How does a binder cover greasy side chains when charged and polar ones lie all around them? That was the problem posed by this largely helical site on SYG, from Enterospora canceri. Burying methionine or valine pays, but a polar group that loses its water needs a new partner.

The target sequence: MEFYEERAVLDVIPEMAYKHVAVTLMFKDDDSNQIVESIRMMLRESNLRFTIIKRNVSIGRKYRSADEIGIPFFITVDKTSTKDGCVTLRHRNSADQIRIKVAAIRQIVEELVSGEIGWNRMRQI

The starting binder, a nanobody: EVQLVESGGGLVQTGDSLRLSCAASGSDPGIIFEAWFRQAPGKQRELVARVFNSGSPYYADFAKVRFTISRDTAKQTVYLQMSSLRPEDTAVYYCAVIGAYDNYWGQGTQVTVSS

Here is the predicted structure of the unmutated complex.
Amino acid sequence: MEFYEERAVLDVIPEMAYKHVAVTLMFKDDDSNQIVESIRMMLRESNLRFTIIKRNVSIGRKYRSADEIGIPFFITVDKTSTKDGCVTLRHRNSADQIRIKVAAIRQIVEELVSGEIGWNRMRQI
Amino acid sequence: EVQLVESGGGLVQTGDSLRLSCAASGSDPGIIFEAWFRQAPGKQRELVARVFNSGSPYYADFAKVRFTISRDTAKQTVYLQMSSLRPEDTAVYYCAVIGAYDNYWGQGTQVTVSS
């Protein structure tokens, strides 16, 4: 286990991570759950390994738990997602976050996992 | 893949009602919700209303009282019923489908409300 900016991080390269991406929601309402289920169905058809995290703990605790087991990317569905169709994508190593369309999740995460694009370059898009 | 065609726009007077229709063709297994957006000249596109496959609706504040979104699943058509129209409702109205694989947009239908 390695420490990044006073965080416990399992720093495996994304391609070799046990899970490539975690998905959670900020609020357990029906609309947010429908978005998570649509993401789950899409990810099941991909080559991405994923996990859904619905524990009743803070988002920061979810991020820390994912970092500790080496999950390189984290998707968060929030209340705004039910209006704009976008989610937050978080990068394990930098703790940086951007907002992306749900429809862009698969392509963006696959390119990040394969190393086809780096996080800093992807942020500029 | 989904194609969207809006209809029902036009020139109306303040206080009139108008029903917009969005006919969908094709399919996408990852559709999350269907929506109406609008864009007035010189302004950014804004959400009017959206409806999840479950039937759960959401309305922007300006639309809550005067507009109703509905869906006819058999016809693959989404409607926006607009009542008590005002000049500030003048805009191009766009139908959208938001999904896990792709997002789809219609070409838009003009609504013009004269005073």

The structures and binding outcomes here were all computed, with no affinity measurements behind them. Residues are numbered sequentially along each chain, rather than by an antibody scheme. Each mutant was made from the parent, the best design up to that point, and compared with it.

## A tyrosine in CDR3

We began with Y101R. The binder's tyrosine lay against the target's M42 and hydrogen-bonded to its E45. Relative to the parent, the swap sharply lowered predicted affinity, and no reliable pose emerged. Arginine might have paired with glutamate, but it probably could not replace a ring covering methionine.

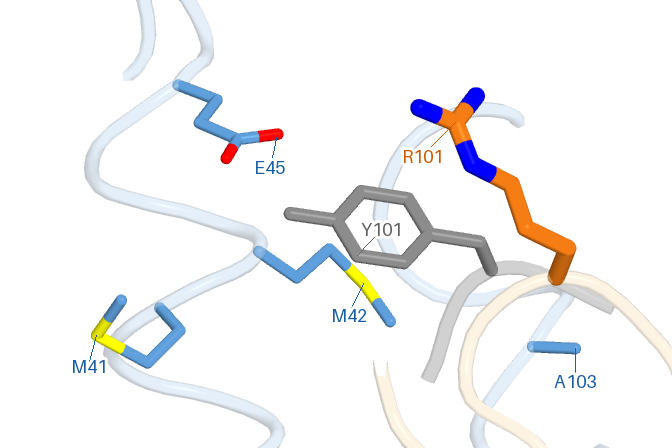
Y101R beside target M41, M42, E45 and A103, with the old side chain gray, the new one orange and target residues blue. Here and below, any dashes link polar atoms that lie close in one sampled model; the text follows the consensus of the predictions, so the two can differ.

## Swaps across two loops

Next came F52L/N53H/Y101N. In CDR2, F52 nestled against the target's D31, Q34, I35 and T82, while N53 grazed Q34; Y101 sat as before. What followed was a large impairment of predicted binding, with no dependable placement. Losing two aromatic rings was a plausible cause, though no single swap could be blamed.

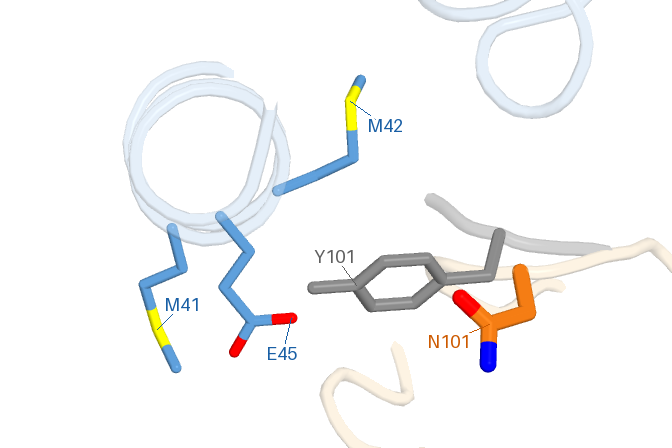
Y101N, laid onto the parent's pose, near target M41, M42 and E45.

## An aspartate in CDR3

D102A replaced a binder aspartate that only brushed the target's A103. The computed verdict was beneficial, and this mutant became the parent. Alanine made the same faint contact, so the contacts did not explain the gain. Perhaps it helped to remove an unpaired charge near a nonpolar side chain.

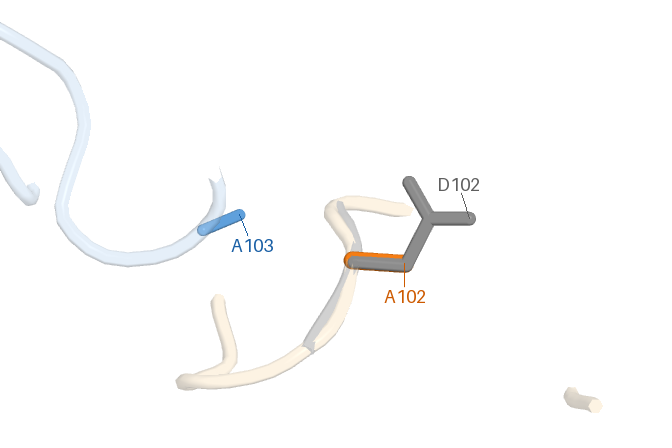
D102A beside target A103.

## Serine 54

S54N changed a CDR2 serine that hydrogen-bonded to the target's Q34. With it, the binder was predicted to grip far worse, and its position became uncertain. Asparagine also forms hydrogen bonds, but its longer reach may not have suited the spacing.

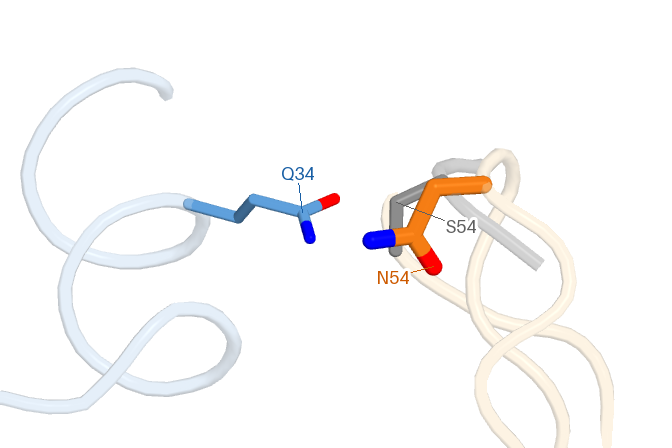
S54N beside target Q34.

## A glycine in CDR1

G30N added a side chain where the binder just skimmed the target's S38. Predicted affinity fell far below the parent's, leaving no trustworthy pose. Glycine allows unusual backbone angles, and the loop, as it then stood, may have accommodated asparagine poorly.

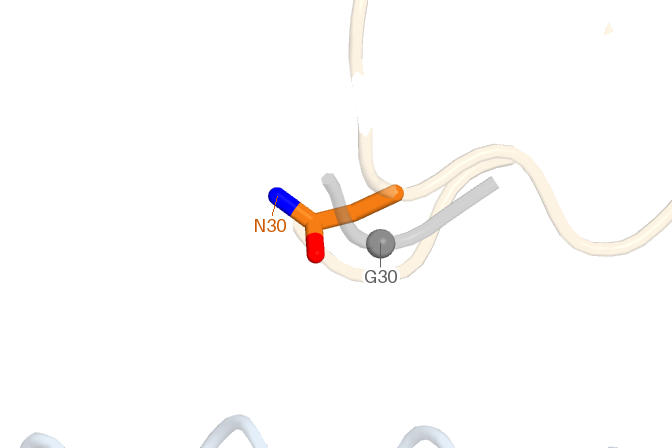
G30N, with no target residue near enough to draw.

## A glycine in CDR3

G99F put a large ring where the binder lightly touched the target's V102 and A103. The modelled consequence was severely impaired binding, without a settled pose. Those neighbors were nonpolar, but there was probably too little room for phenylalanine.

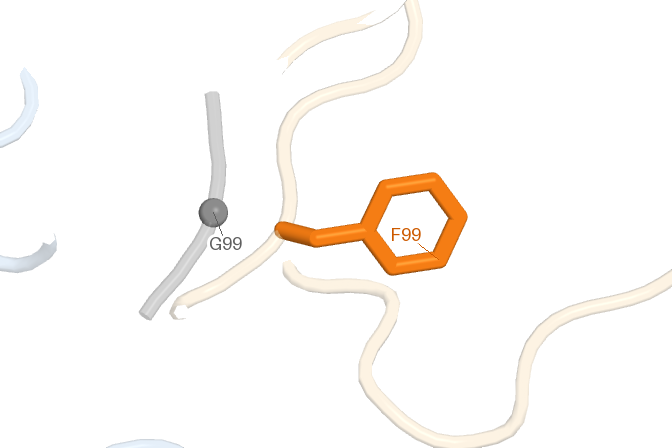
G99F, with no target residue in drawing range.

## Asparagine 53

N53S shortened the CDR2 residue that grazed the target's Q34. The swap was predicted to be inconsequential, and the parent stayed. Serine made no lasting contact, suggesting that the original touch had contributed little.

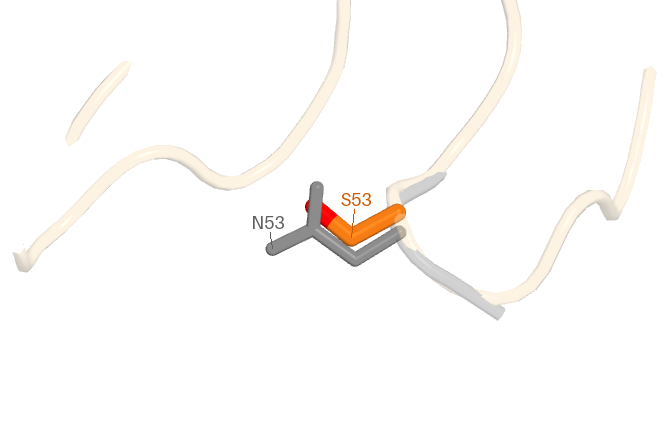
N53S, with no target residue close enough to show.

## Isoleucine 98

I98P altered a CDR3 residue in glancing contact with the target's G85. The modelled grip was much weaker, and no convincing pose was found. Proline restricts the backbone and removes its amide hydrogen, so it may have distorted the loop.

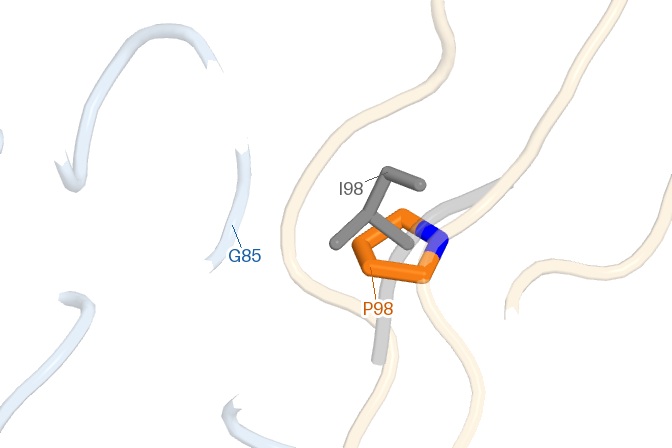
I98P, overlaid on the parent's pose, near target G85.

## A tyrosine in CDR2

Y58R replaced a binder ring resting on the target's K83. Against the parent, this greatly reduced expected affinity, and the complex could not be modelled with confidence. A ring can lie along lysine's hydrocarbon stem, whereas arginine likely brought like charges together.

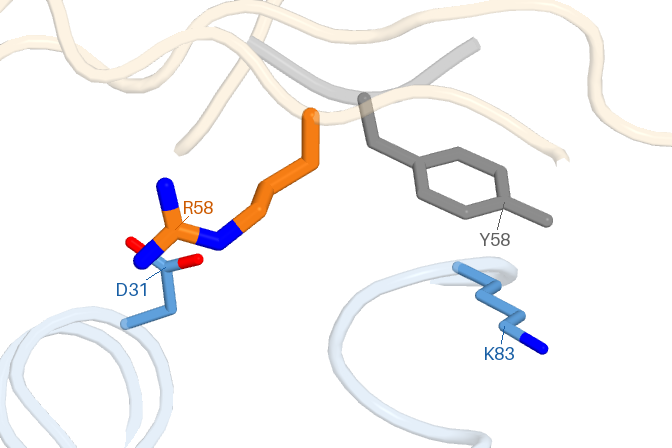
Y58R near target D31 and K83.

## A ring and two serines

In F33K/S54A/S56Y, the outgoing CDR1 phenylalanine lay against the target's T82, K83 and G85. The CDR2 serines, S54 and S56, hydrogen-bonded to its Q34 and D31, respectively. Predicted binding suffered badly, with no reliable placement. Lost packing, lost hydrogen bonds or a new lysine near target K83 could each have contributed.

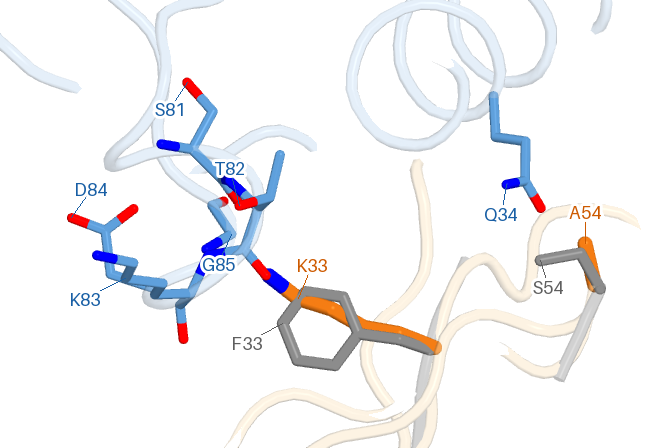
F33K and S54A, laid onto the parent's pose, with target Q34, S81, T82, K83, D84 and G85.

## A glutamate in CDR1

E34T changed a binder residue with no persistent target contact. The prediction was favorable, and this mutant became the parent, keeping D102A. Threonine made no steady contact either, so any effect was presumably indirect, perhaps through loop support or reduced negative charge.

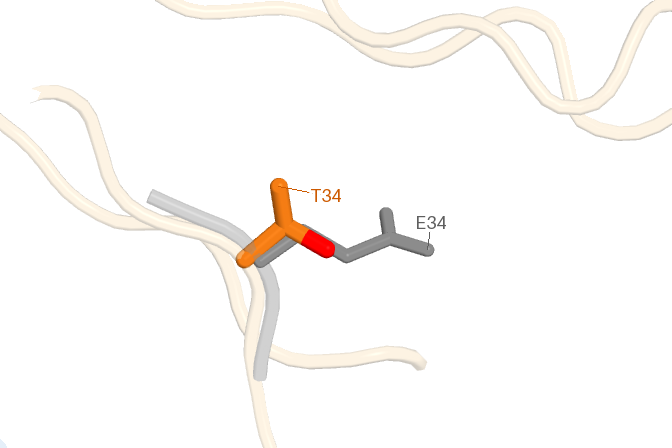
E34T, with no target residue near enough to draw.

## Three aromatic positions

F33R/F52P/Y101L reached into all three loops. F33 had covered the target's T82 and G85, F52 its D31, Q34, I35 and T82, and Y101 its M42 and E45. The binder was predicted to hold far less well, and no credible pose remained. Removing three rings probably cost too much packing, though their shares could not be separated.

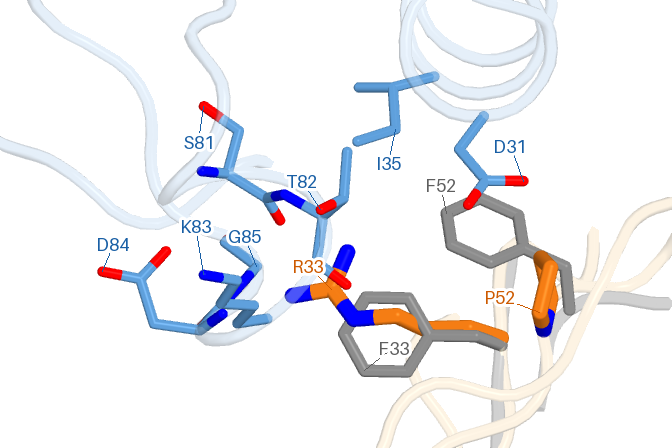
F33R and F52P, overlaid on the parent's pose, with target D31, I35 and S81 through G85.

## A glycine and two rings

Then came G30N/F52L/Y101W. The binder's G30 now skimmed the target's S38 and M41, while F52 and Y101 held their usual contacts. Computed affinity dropped far below the parent's, with no dependable pose. Tryptophan kept a ring but lacked tyrosine's hydroxyl; still, either accompanying swap could have been responsible.

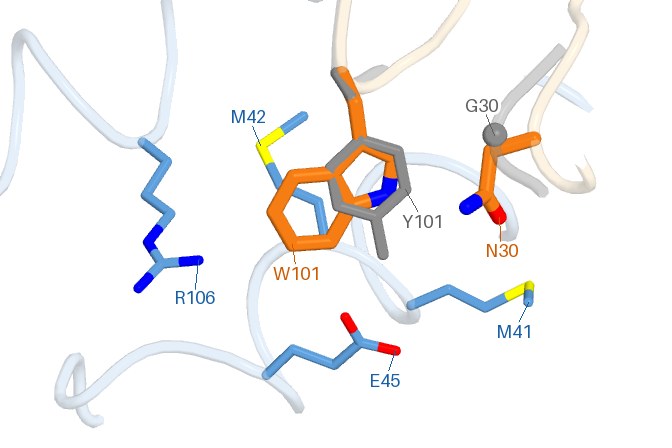
Y101W and G30N with target M41, M42, E45 and R106.

## A proline in CDR2

P57T replaced a binder proline with no steady target contact. No net effect on binding was predicted, and the parent stayed. Threonine also stayed clear of the target, and the loop apparently did not need proline's stiffness here.

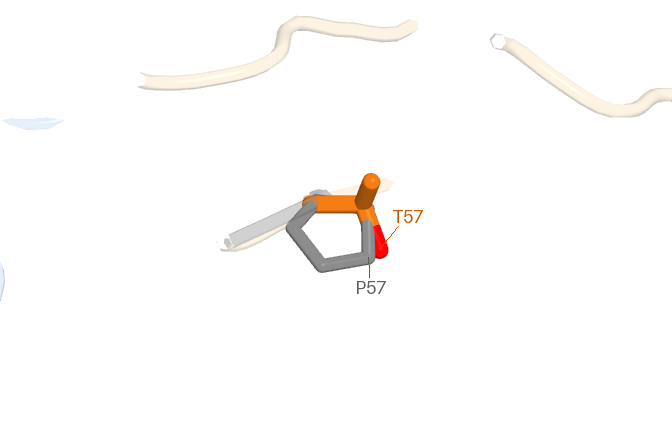
P57T, with no target residue in drawing range.

## Swaps in CDR1 and CDR2

In D28I/G30N/N53P, the binder's D28 had made no lasting contact, G30 had skimmed the target's S38 and M41, and N53 had grazed its Q34. The computed verdict was an improvement, and all three swaps joined the parent.

N30 now packed against the target's S38 and hydrogen-bonded to both its side chain and backbone. I28 made no steady contact, and P53 still grazed Q34. Elsewhere, the binder's F33 gained contact with target D84, while its I32 and A100 left S38.

The new hydrogen bonds were a tempting explanation, yet G30N had appeared in two poorly ranked mutants, once alone. Perhaps the accompanying swaps, with E34T already present, positioned the loop to use asparagine. The credit belonged to the combination.

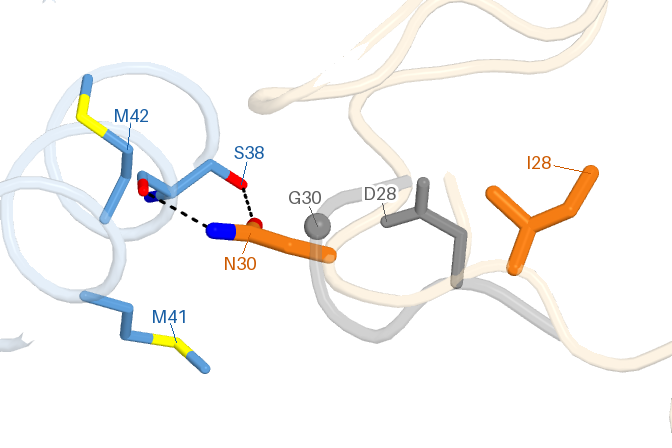
G30N and D28I with target S38, M41 and M42.

## Serine 56

S56Y, this time alone, replaced the binder serine that hydrogen-bonded to the target's D31. The predicted grip was far worse. Tyrosine merely brushed the target's D30 and D31. The binder's N30 also lost its hydrogen bonds and packing with target S38, and I32 returned there. The bulky ring seemed to have shifted the binder, with costs in another loop.

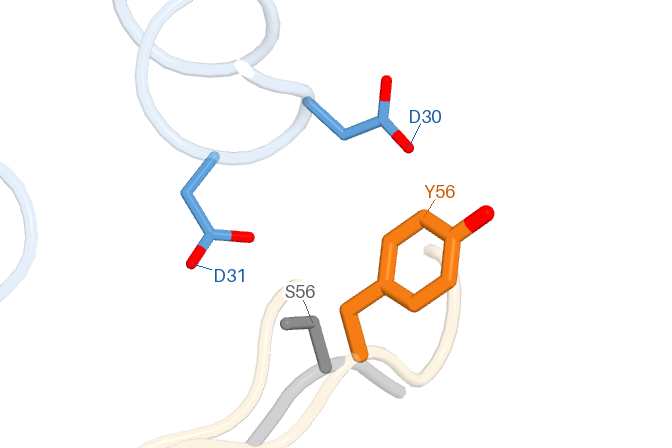
S56Y beside target D30 and D31.

## What the predictions favored

The best design carried D28I/G30N/E34T/N53P/D102A. Its modelled interface was confident, and its predicted binding far exceeded that of the starting nanobody.

Its sequence: EVQLVESGGGLVQTGDSLRLSCAASGSIPNIIFTAWFRQAPGKQRELVARVFPSGSPYYADFAKVRFTISRDTAKQTVYLQMSSLRPEDTAVYYCAVIGAYANYWGQGTQVTVSS

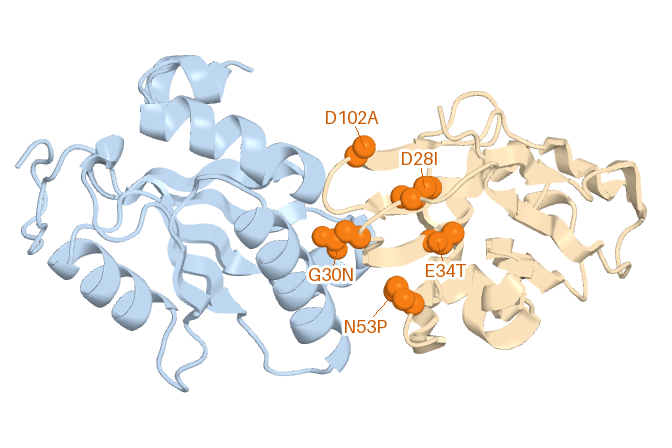
The final complex, with the target pale blue, the binder pale orange and side chains changed from the start as orange spheres.

The predictions favored keeping the binder's aromatic residues: F33 over the target's T82 to G85, F52 against D31, Q34, I35 and T82, Y58 along K83, and Y101 covering M42 while bonding to E45. F33 and F52 were changed only in combinations, so their case was less direct. The binder's I32, L47 and A100, never varied, added nonpolar packing on the target's I35 and V102, K83, and M42, respectively.

Polar partners appeared to need the right reach. The binder's S54 and S56 served the target's Q34 and D31, and its untested R50 formed a salt bridge with D31 and a hydrogen bond to the T82 backbone. Asparagine at binder position 30 suited target S38, but only in the final combination.

Every retained gain removed an acidic binder residue with little or no target contact, though charge was never isolated as the cause. Binder positions 53 and 57 tolerated change. The predictions argued against arginine at 58 or 101, proline at 98, and larger side chains at 54, 56 or 99.